Client: The target is an ACT domain-containing protein from Bacillota.

Target sequence: MLLKQISVFAENRRGAIMDITGVLFNAGVNLRAISIADTTDFGVVRLIVDKRKEALTALRENGMTVKETDVVALAVDDTPGAFHNALKALTESGIMVEYSYGFVSPIGEGATIILKCDDQEKALGCLTAKGFKLLTADDVKF

Starting minibinder: SRKVSARFTERPVKINGKDYKQITATFRYDDVPLELAALQDADGSSAEARRFLLRLFRRLMRIN

Folding the sequences together gives this model.
């Protein structure tokens, strides 16, 4: 099952990241993963949260422009080459990875890798068929 | 052993009312498009987090 990422389109302003995380905190939403586009040209903050619908409501009520994006969440414990093997499987199936980001909390635990591919359903099918562990919405609710 | 380089950035974040710094490593190893991020306590060791992210990437990619 694909996971829903929240994308917040942040304009060029000081403190935009802190505003977003503050809105989530006030709404009782826990942040599970975050990726901030490294270019100011996009102004995009990518979020994985435990309470997605509450997050969307709170962000919109605070005037933020948001959308949802289907992503694959790959669970990588401390298995050597786990991510390399996933990328190899996707590439061999003709699937392009548009971006990926990982989040680790606490330090020393395994990681969750978020993948956005050009064909998300094909990516989900490919990785599932090859026995990779994929996380669902229930897995991120912690 | 193969060389791995990463670009590191740090950003303050507040999550669940607690202050952290998010350390993000952007890896430029062949065609691998991967960012890894870790949350560190606001006054925690950035160097420790960076070393952990480098070791994690090397392990995930099976690099010695």
């Amino acid at each position: 099952m694909l996971l829903k990422q929240i994308s917040v389109f942040a304009e060029n302003r000081r403190g935009a990241i802190m505003d977003i995380t503050g809105v989530l905190f006030n709404a009782g939403v826990n942040l599970r993963a975050i990726s901030i586009a490294d270019t100011t040209d996009f102004g995009v903050v990518r979020l994985i949260v435990d309470k997605r619908k509450e997050a969307l409501t709170a962000l919109r009520e605070n005037g933020m422009t948001v959308k949802e994006t289907d992503v694959v969440a790959l669970a990588v414990d401390d298995t050597p080459g786990a991510f390399h093997n996933a990328l190899k499987a996707l590439t061999e199936s003709g699937i392009m990875v548009e971006y990926s980001y990982g989040f680790v909390s606490p330090i020393g635990e395994g990681a969750t890798i978020i993948l956005k591919c050009d064909d998300q359903e094909k990516a989900l099918g490919c990785l599932t068929a090859k026995g990779f562990k994929l996380l669902t919405a229930d897995d991120v609710k912690f | 052993s193969r060389k791995v380089s990463a670009r590191f950035t740090e950003r303050p974040v507040k999550i669940n009312g607690k202050d952290y710094k998010q350390i993000t490593a952007t890896f430029r190893y062949d065609d691998v498009p991967l960012e890894l991020a870790a949350l560190q306590d606001a006054d925690g060791s950035s160097a420790e987090a960076r070393r952990f992210l480098l070791r994690l990437f090397r392990r995930l990619m099976r690099i010695n």

Consultant: Every structure and binding outcome discussed here is a computational prediction, not a measurement.

Client: What does E35->Q do in the binder's third strand?

Consultant: It scores about level with the start, which stays the best design so far. The start has no reliable placement on the target, whereas here Q35 hydrogen-bonds to target S35 and the backbone of I36, lies against Y101, and pairs its backbone with S100 and G102. These contacts bring no clear advantage.

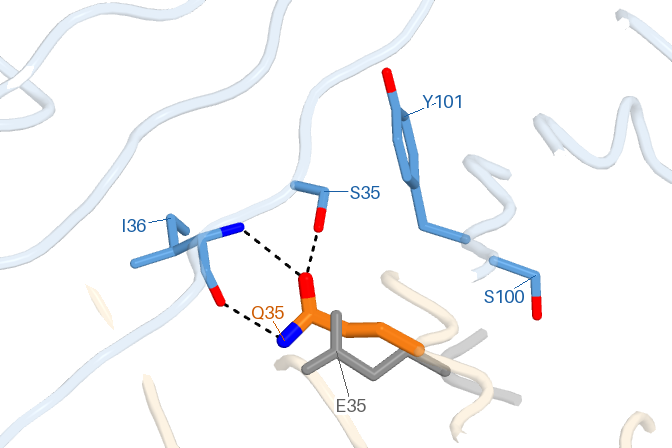
E35->Q is shown with the old side chain in gray, the new in orange, and target S35, I36, S100 and Y101 in blue. Only one of the repeated predictions is pictured each time, with dashes for its possible hydrogen bonds; the text counts only contacts that most of the models share.

Client: What about L34->M + R59->G + L60->Y?

Consultant: This mutant comes out behind in the prediction. It alters the third strand at 34 and the helix at 59 and 60, but neither it nor the start docks convincingly, so contacts cannot explain the loss.

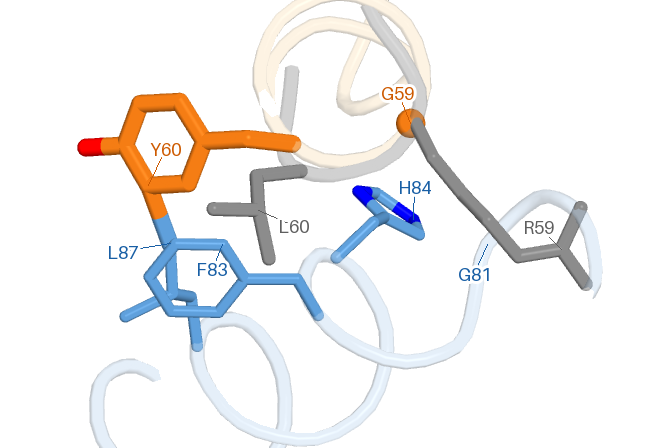
L60->Y and R59->G appear near target G81, F83, H84 and L87, with the old binder laid onto the new pose.

Client: And L36->R + A37->K + L60->M?

Consultant: The predicted effect is negative. The third strand takes on positive charges and the helix a methionine, again with no dependable binding position to interpret.

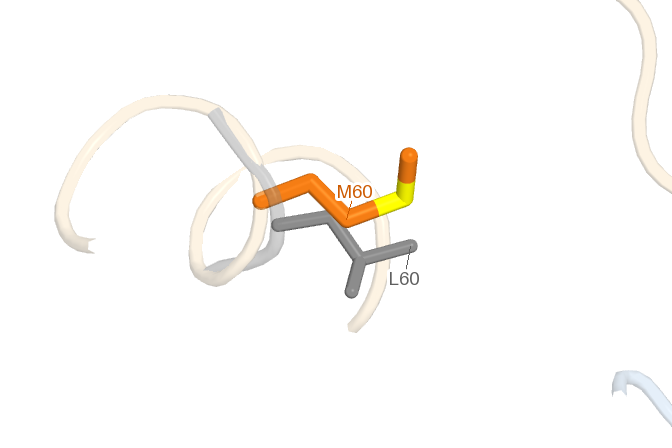
L60->M is shown with the old binder laid onto the new pose and no target residue close enough to draw.

Client: How does K14->Y fare in the first strand?

Consultant: It gives a predicted gain and becomes the best design so far. The binder now has a defined position, with Y14 resting against target M18 and F25 and making a backbone hydrogen bond to T21. An aromatic ring plausibly suits that hydrophobic patch better than a charged lysine, at least in this sequence.

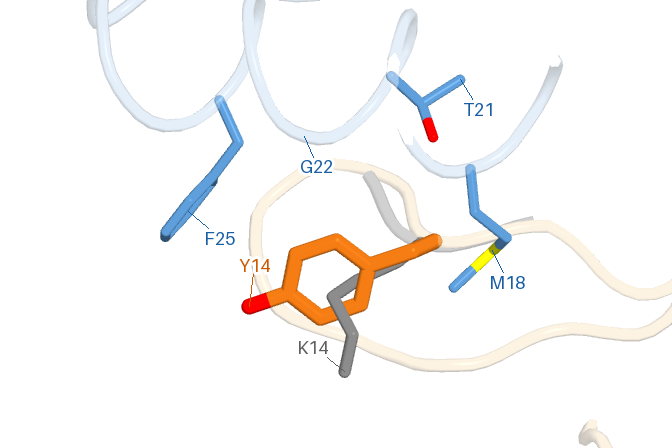
K14->Y is shown beside target M18, T21, G22 and F25.

Client: With Y14 in place, what does the loop replacement D30->M do?

Consultant: It scores below the best design so far. D30 has no consistent target contact, and methionine only grazes target H84, L87 and K88. Elsewhere, binder V32 shifts from target F83 to V97, and binder P12 and L60 pick up contacts. None of this clearly explains the loss, but added contacts evidently need not improve a design.

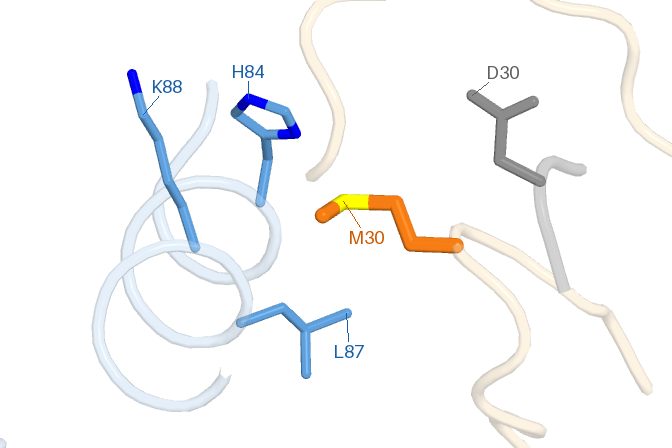
D30->M is shown near target H84, L87 and K88.

Client: What happens with M61->A in the helix?

Consultant: That is a predicted loss. M61 lies against target F83, H84 and L87, and with alanine the binder has no reliable placement. A methyl group is probably too short to cover this largely hydrophobic surface.

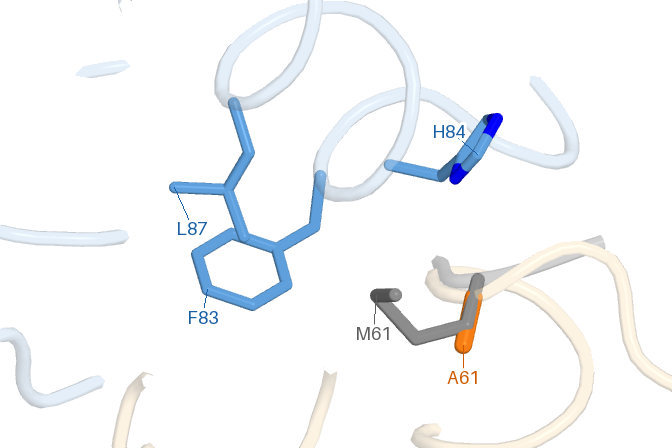
M61->A is shown with target F83, H84 and L87.

Client: How about Y29->H + E35->Q + F52->K?

Consultant: The mutant comes out behind in the prediction. Binder loop position 29 makes no lasting contact either way, and Q35 adds a hydrogen bond to the backbone of target I36. In the helix, F52 sits against target V104, I107 and G108, while lysine only brushes V104 and S105. Binder V32 also leaves target F83. Lost packing may matter, but no replacement is isolated.

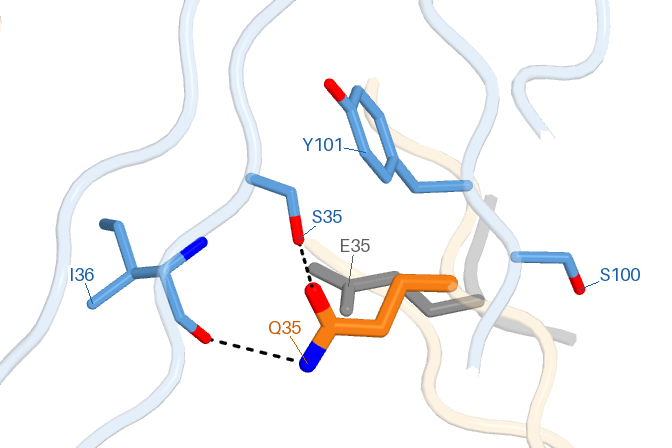
E35->Q is shown among target S35, I36, S100 and Y101.

Client: And E35->Q + F52->K + L60->F?

Consultant: This one comes out ahead in the prediction, and all three join Y14 in the best design so far. Q35 again bonds to the backbone of target I36, and K52 trades the old ring's packing for hydrogen bonds to the backbones of target S105 and G108. L60 packs against target V76 and F83, whereas F60 meets V76, G110 and A111, and extends its backbone bonding from A82, F83 and H84 to include G81.

Elsewhere, binder I15 reaches target F142 and binder Q22 bonds to the backbone of target I34, while the loop at binder V32 and P33 loses some contacts. The larger ring at 60 may fit better, but the previous mutant also differs at 29, so the credit is uncertain.

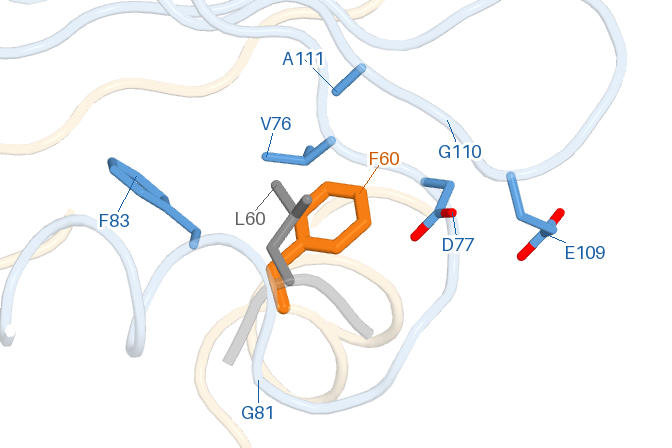
L60->F is shown with target V76, G81, F83, G110 and A111.

Client: What does R11->F + R59->E + R62->Y give?

Consultant: A predicted loss. In the first strand, F11 keeps target I36 and adds I17, while Y62, just past the helix, keeps target P80 and adds G81. E59, however, loses arginine's hydrogen bond to the backbone of target D78, and binder Y14 loses its bond to target T21. A negative charge near that aspartate may be unfavorable, though the replacements are not separated.

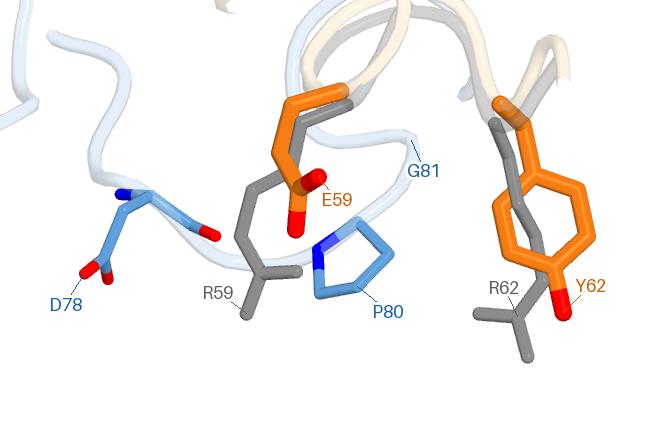
R59->E and R62->Y are shown near target D78, P80 and G81.

Client: What does M61->A do in the present background?

Consultant: It scores far below the best design so far. Methionine's packing against target F83, H84 and L87 gives way to glancing contact with G81 and H84. Binder Y29 now meets target H84 and L87, but the recently gained contacts of binder I15, Q22 and Q35 disappear. With losses in both backgrounds, M61 looks like an anchor for the wider interface.

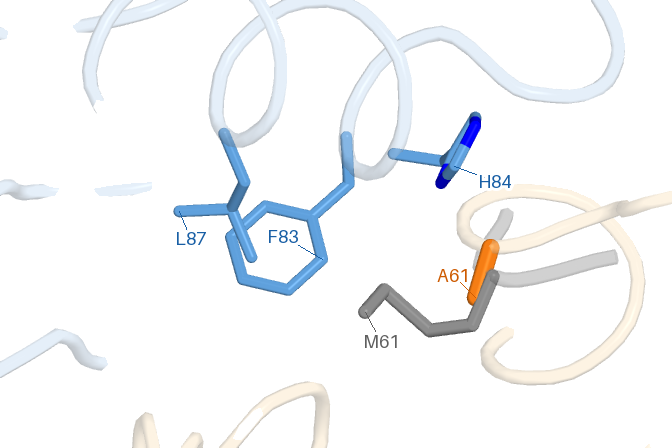
M61->A is shown beside target F83, H84 and L87.

Client: And Q35->L alone?

Consultant: The predicted effect is strongly negative. Q35 hydrogen-bonds to target S35 and the backbone of I36, which a leucine side chain cannot do, and the mutant has no dependable placement. This position seems to need a polar group, even though it also lies against target Y101.

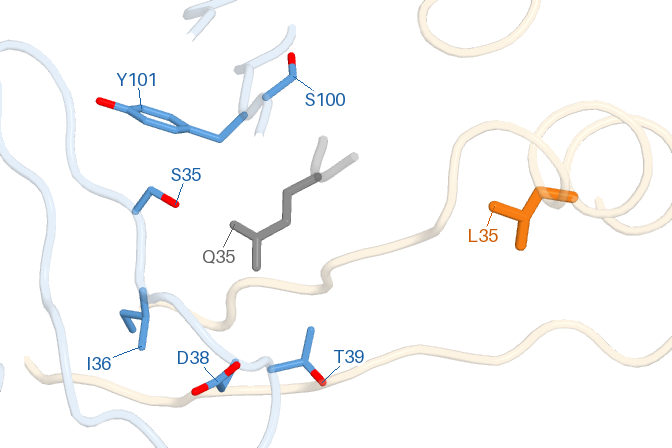
Q35->L is laid onto the earlier design's pose, near target S35, I36, S100 and Y101.

Client: How does Y14->L + I15->A + M61->A compare?

Consultant: It falls far behind in the prediction, with no convincing docking. Beforehand, Y14 meets target M18 and F25, I15 meets target L31 and F142, and M61 covers the patch around target F83. All three side chains shrink, but M61->A alone already gives a large loss, so this says little about the other two.

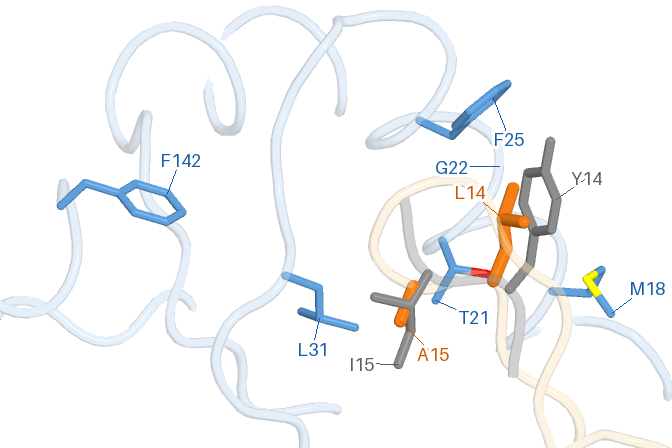
Y14->L and I15->A are shown with target M18, T21, F25, L31 and F142.

Client: What about Y14->E + L36->I + A37->M?

Consultant: That brings a large predicted loss, and the binding position becomes uncertain. Besides removing the Y14 ring, it alters the third strand, where L36 lies against target G102 and V104 and A37 pairs with their backbones. Different branching or extra bulk might disturb this close strand pairing, but the individual effects are unknown.

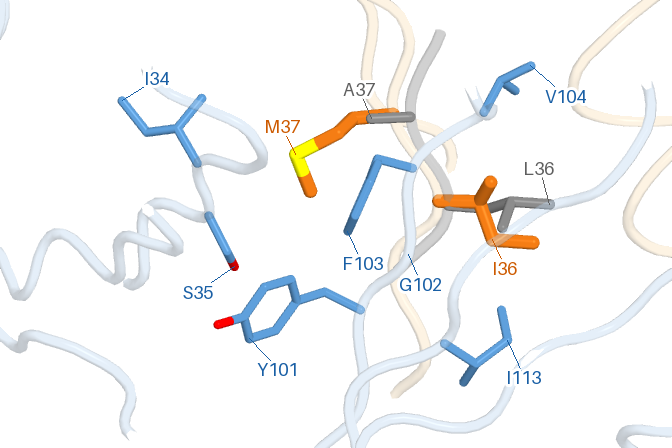
A37->M and L36->I are shown near target Y101, G102, F103 and V104.

Client: What if Q35->E restores the original residue?

Consultant: The prediction is essentially unchanged, and Q35 stays. Glutamate keeps the bond to target S35, the backbone pairing and the contact with target Y101. Lacking an amide donor, it loses the bond to the backbone of target I36, and binder Q22 loses its bond to target I34. Those bonds appear dispensable. What glutamate and glutamine share, and leucine lacks, is a polar tip for target S35.

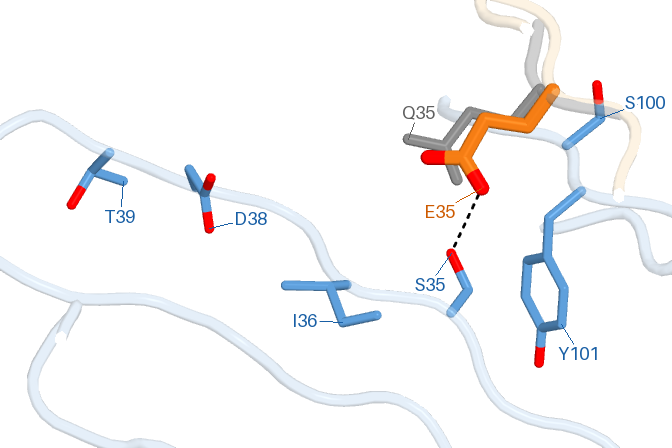
Q35->E is shown with target S35, I36, S100 and Y101.

Client: And T9->V + R11->A + L36->K?

Consultant: This mutant is far inferior by the score and has no reliable placement. In the best design so far, T9 only skims target T39, R11 rests on target I36, and L36 meets target G102 and V104. Shortening residue 11 or putting a charge at 36 could each cost nonpolar packing.

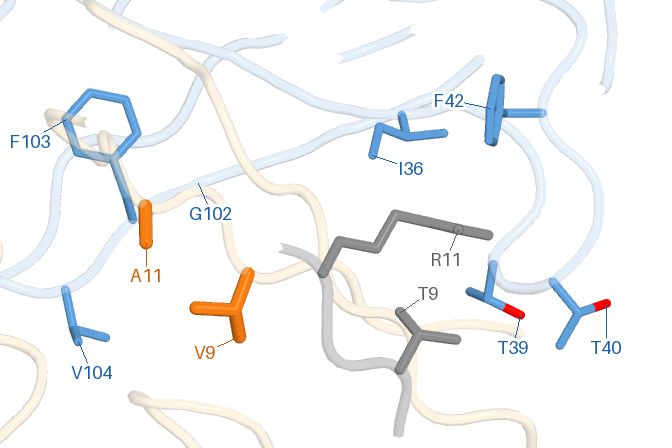
R11->A and T9->V are laid onto the earlier design's pose, near target I36, T39, T40 and F42.

Client: What comes of P12->Y + D30->E + Q35->E?

Consultant: It roughly ties in the prediction and is not carried forward. P12 only brushes target I17 and M18, tyrosine there makes no steady contact, and neither does either acid at 30. E35 behaves as before. Among other shifts, binder Y14 leaves target M18, while binder P33 gains a backbone bond to target S100. Positions 12 and 30 seem peripheral enough to tolerate these replacements.

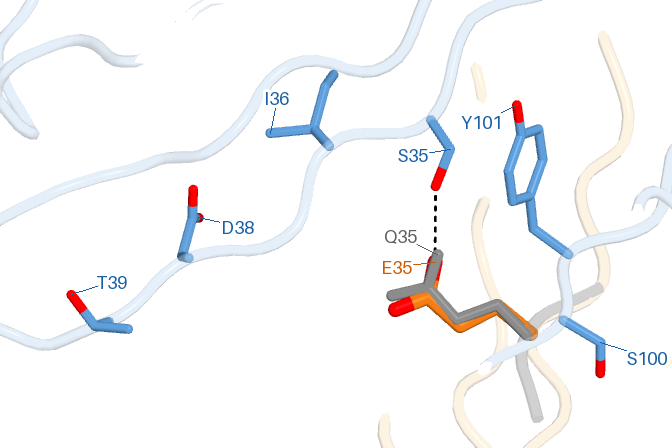
Q35->E is shown near target S35, I36, D38, T39, S100 and Y101.

Client: How about R7->Q + L53->R + L56->V?

Consultant: The predicted loss is large, and no dependable docking remains. First-strand R7 hardly reaches target T39, but both helix leucines lie against target V104, and L56 also meets target E109. Disrupting that hydrophobic helix face is the likelier cause, though it is not isolated.

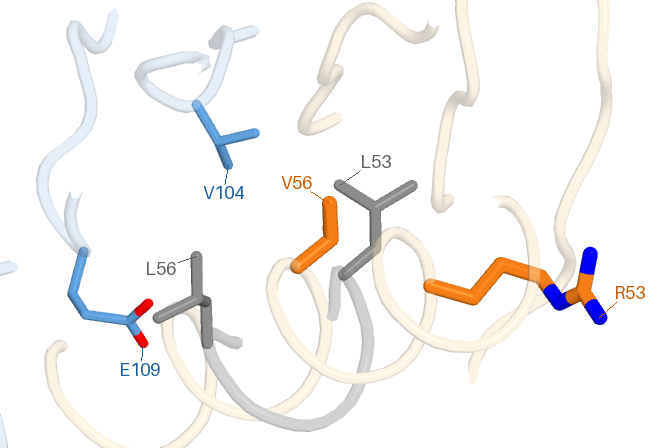
L56->V and L53->R are laid onto the earlier design's pose, beside target V104 and E109.

Client: And R11->Y + V13->L + Y14->E?

Consultant: It scores above the best design so far and takes its place. Y11 keeps arginine's contact with target I36 and adds I17. V13 only grazes target I17 and M18, whereas the longer leucine settles against I34. E14 gives up tyrosine's contacts with target M18, T21 and F25. Binder Q22 gains target F103, while binder I15 and R62 lose target L31 and P80, respectively.

Hydrophobic packing at 11 and 13 may make up for the lost ring, though no single replacement can take the credit. Y14, helpful earlier, is not required here.

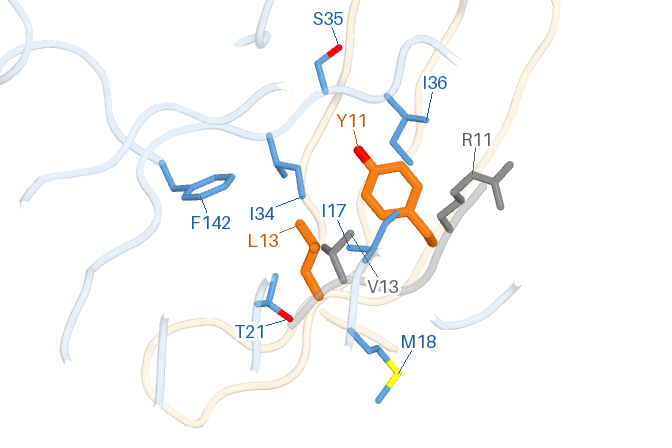
R11->Y and V13->L are shown with target I17, M18, I34 and I36.

Client: Which design is best overall?

Consultant: The one carrying R11->Y + V13->L + K14->E + E35->Q + F52->K + L60->F relative to the start. It is far superior to the start by the score, and its interface is predicted with confidence.

Its sequence is: SRKVSARFTEYPLEINGKDYKQITATFRYDDVPLQLAALQDADGSSAEARRKLLRLFRRFMRIN

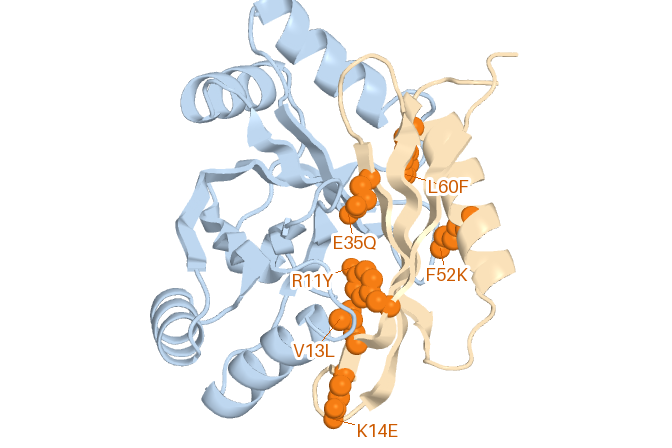
The whole final complex is shown with the target in pale blue, the binder in pale orange, and side chains that differ from the start as orange spheres.

Client: So what does this target want from a binder?

Consultant: The predictions favor a strand that pairs with the backbone of target S100, G102 and V104, here through binder P33, Q35 and A37. Position 35 does best with a polar partner for target S35, and glutamine and glutamate serve about equally.

They also favor hydrophobic packing around that strand. The clearest case is a long side chain at binder 61, against target F83, H84 and L87. With support only from combined replacements, the helix does well with F60 against target V76, G110 and A111, leucines at 53 and 56 against target V104, and K52 and R59 bonding to the target's backbone. Likewise, the first strand does well with Y11, L13 and I15 covering target I17, I36, I34 and F142.

The predictions argue most directly against alanine at binder 61 and leucine at 35. More tentatively, they disfavor positive charge at 36 or 53, bulk at 37 and negative charge at 59.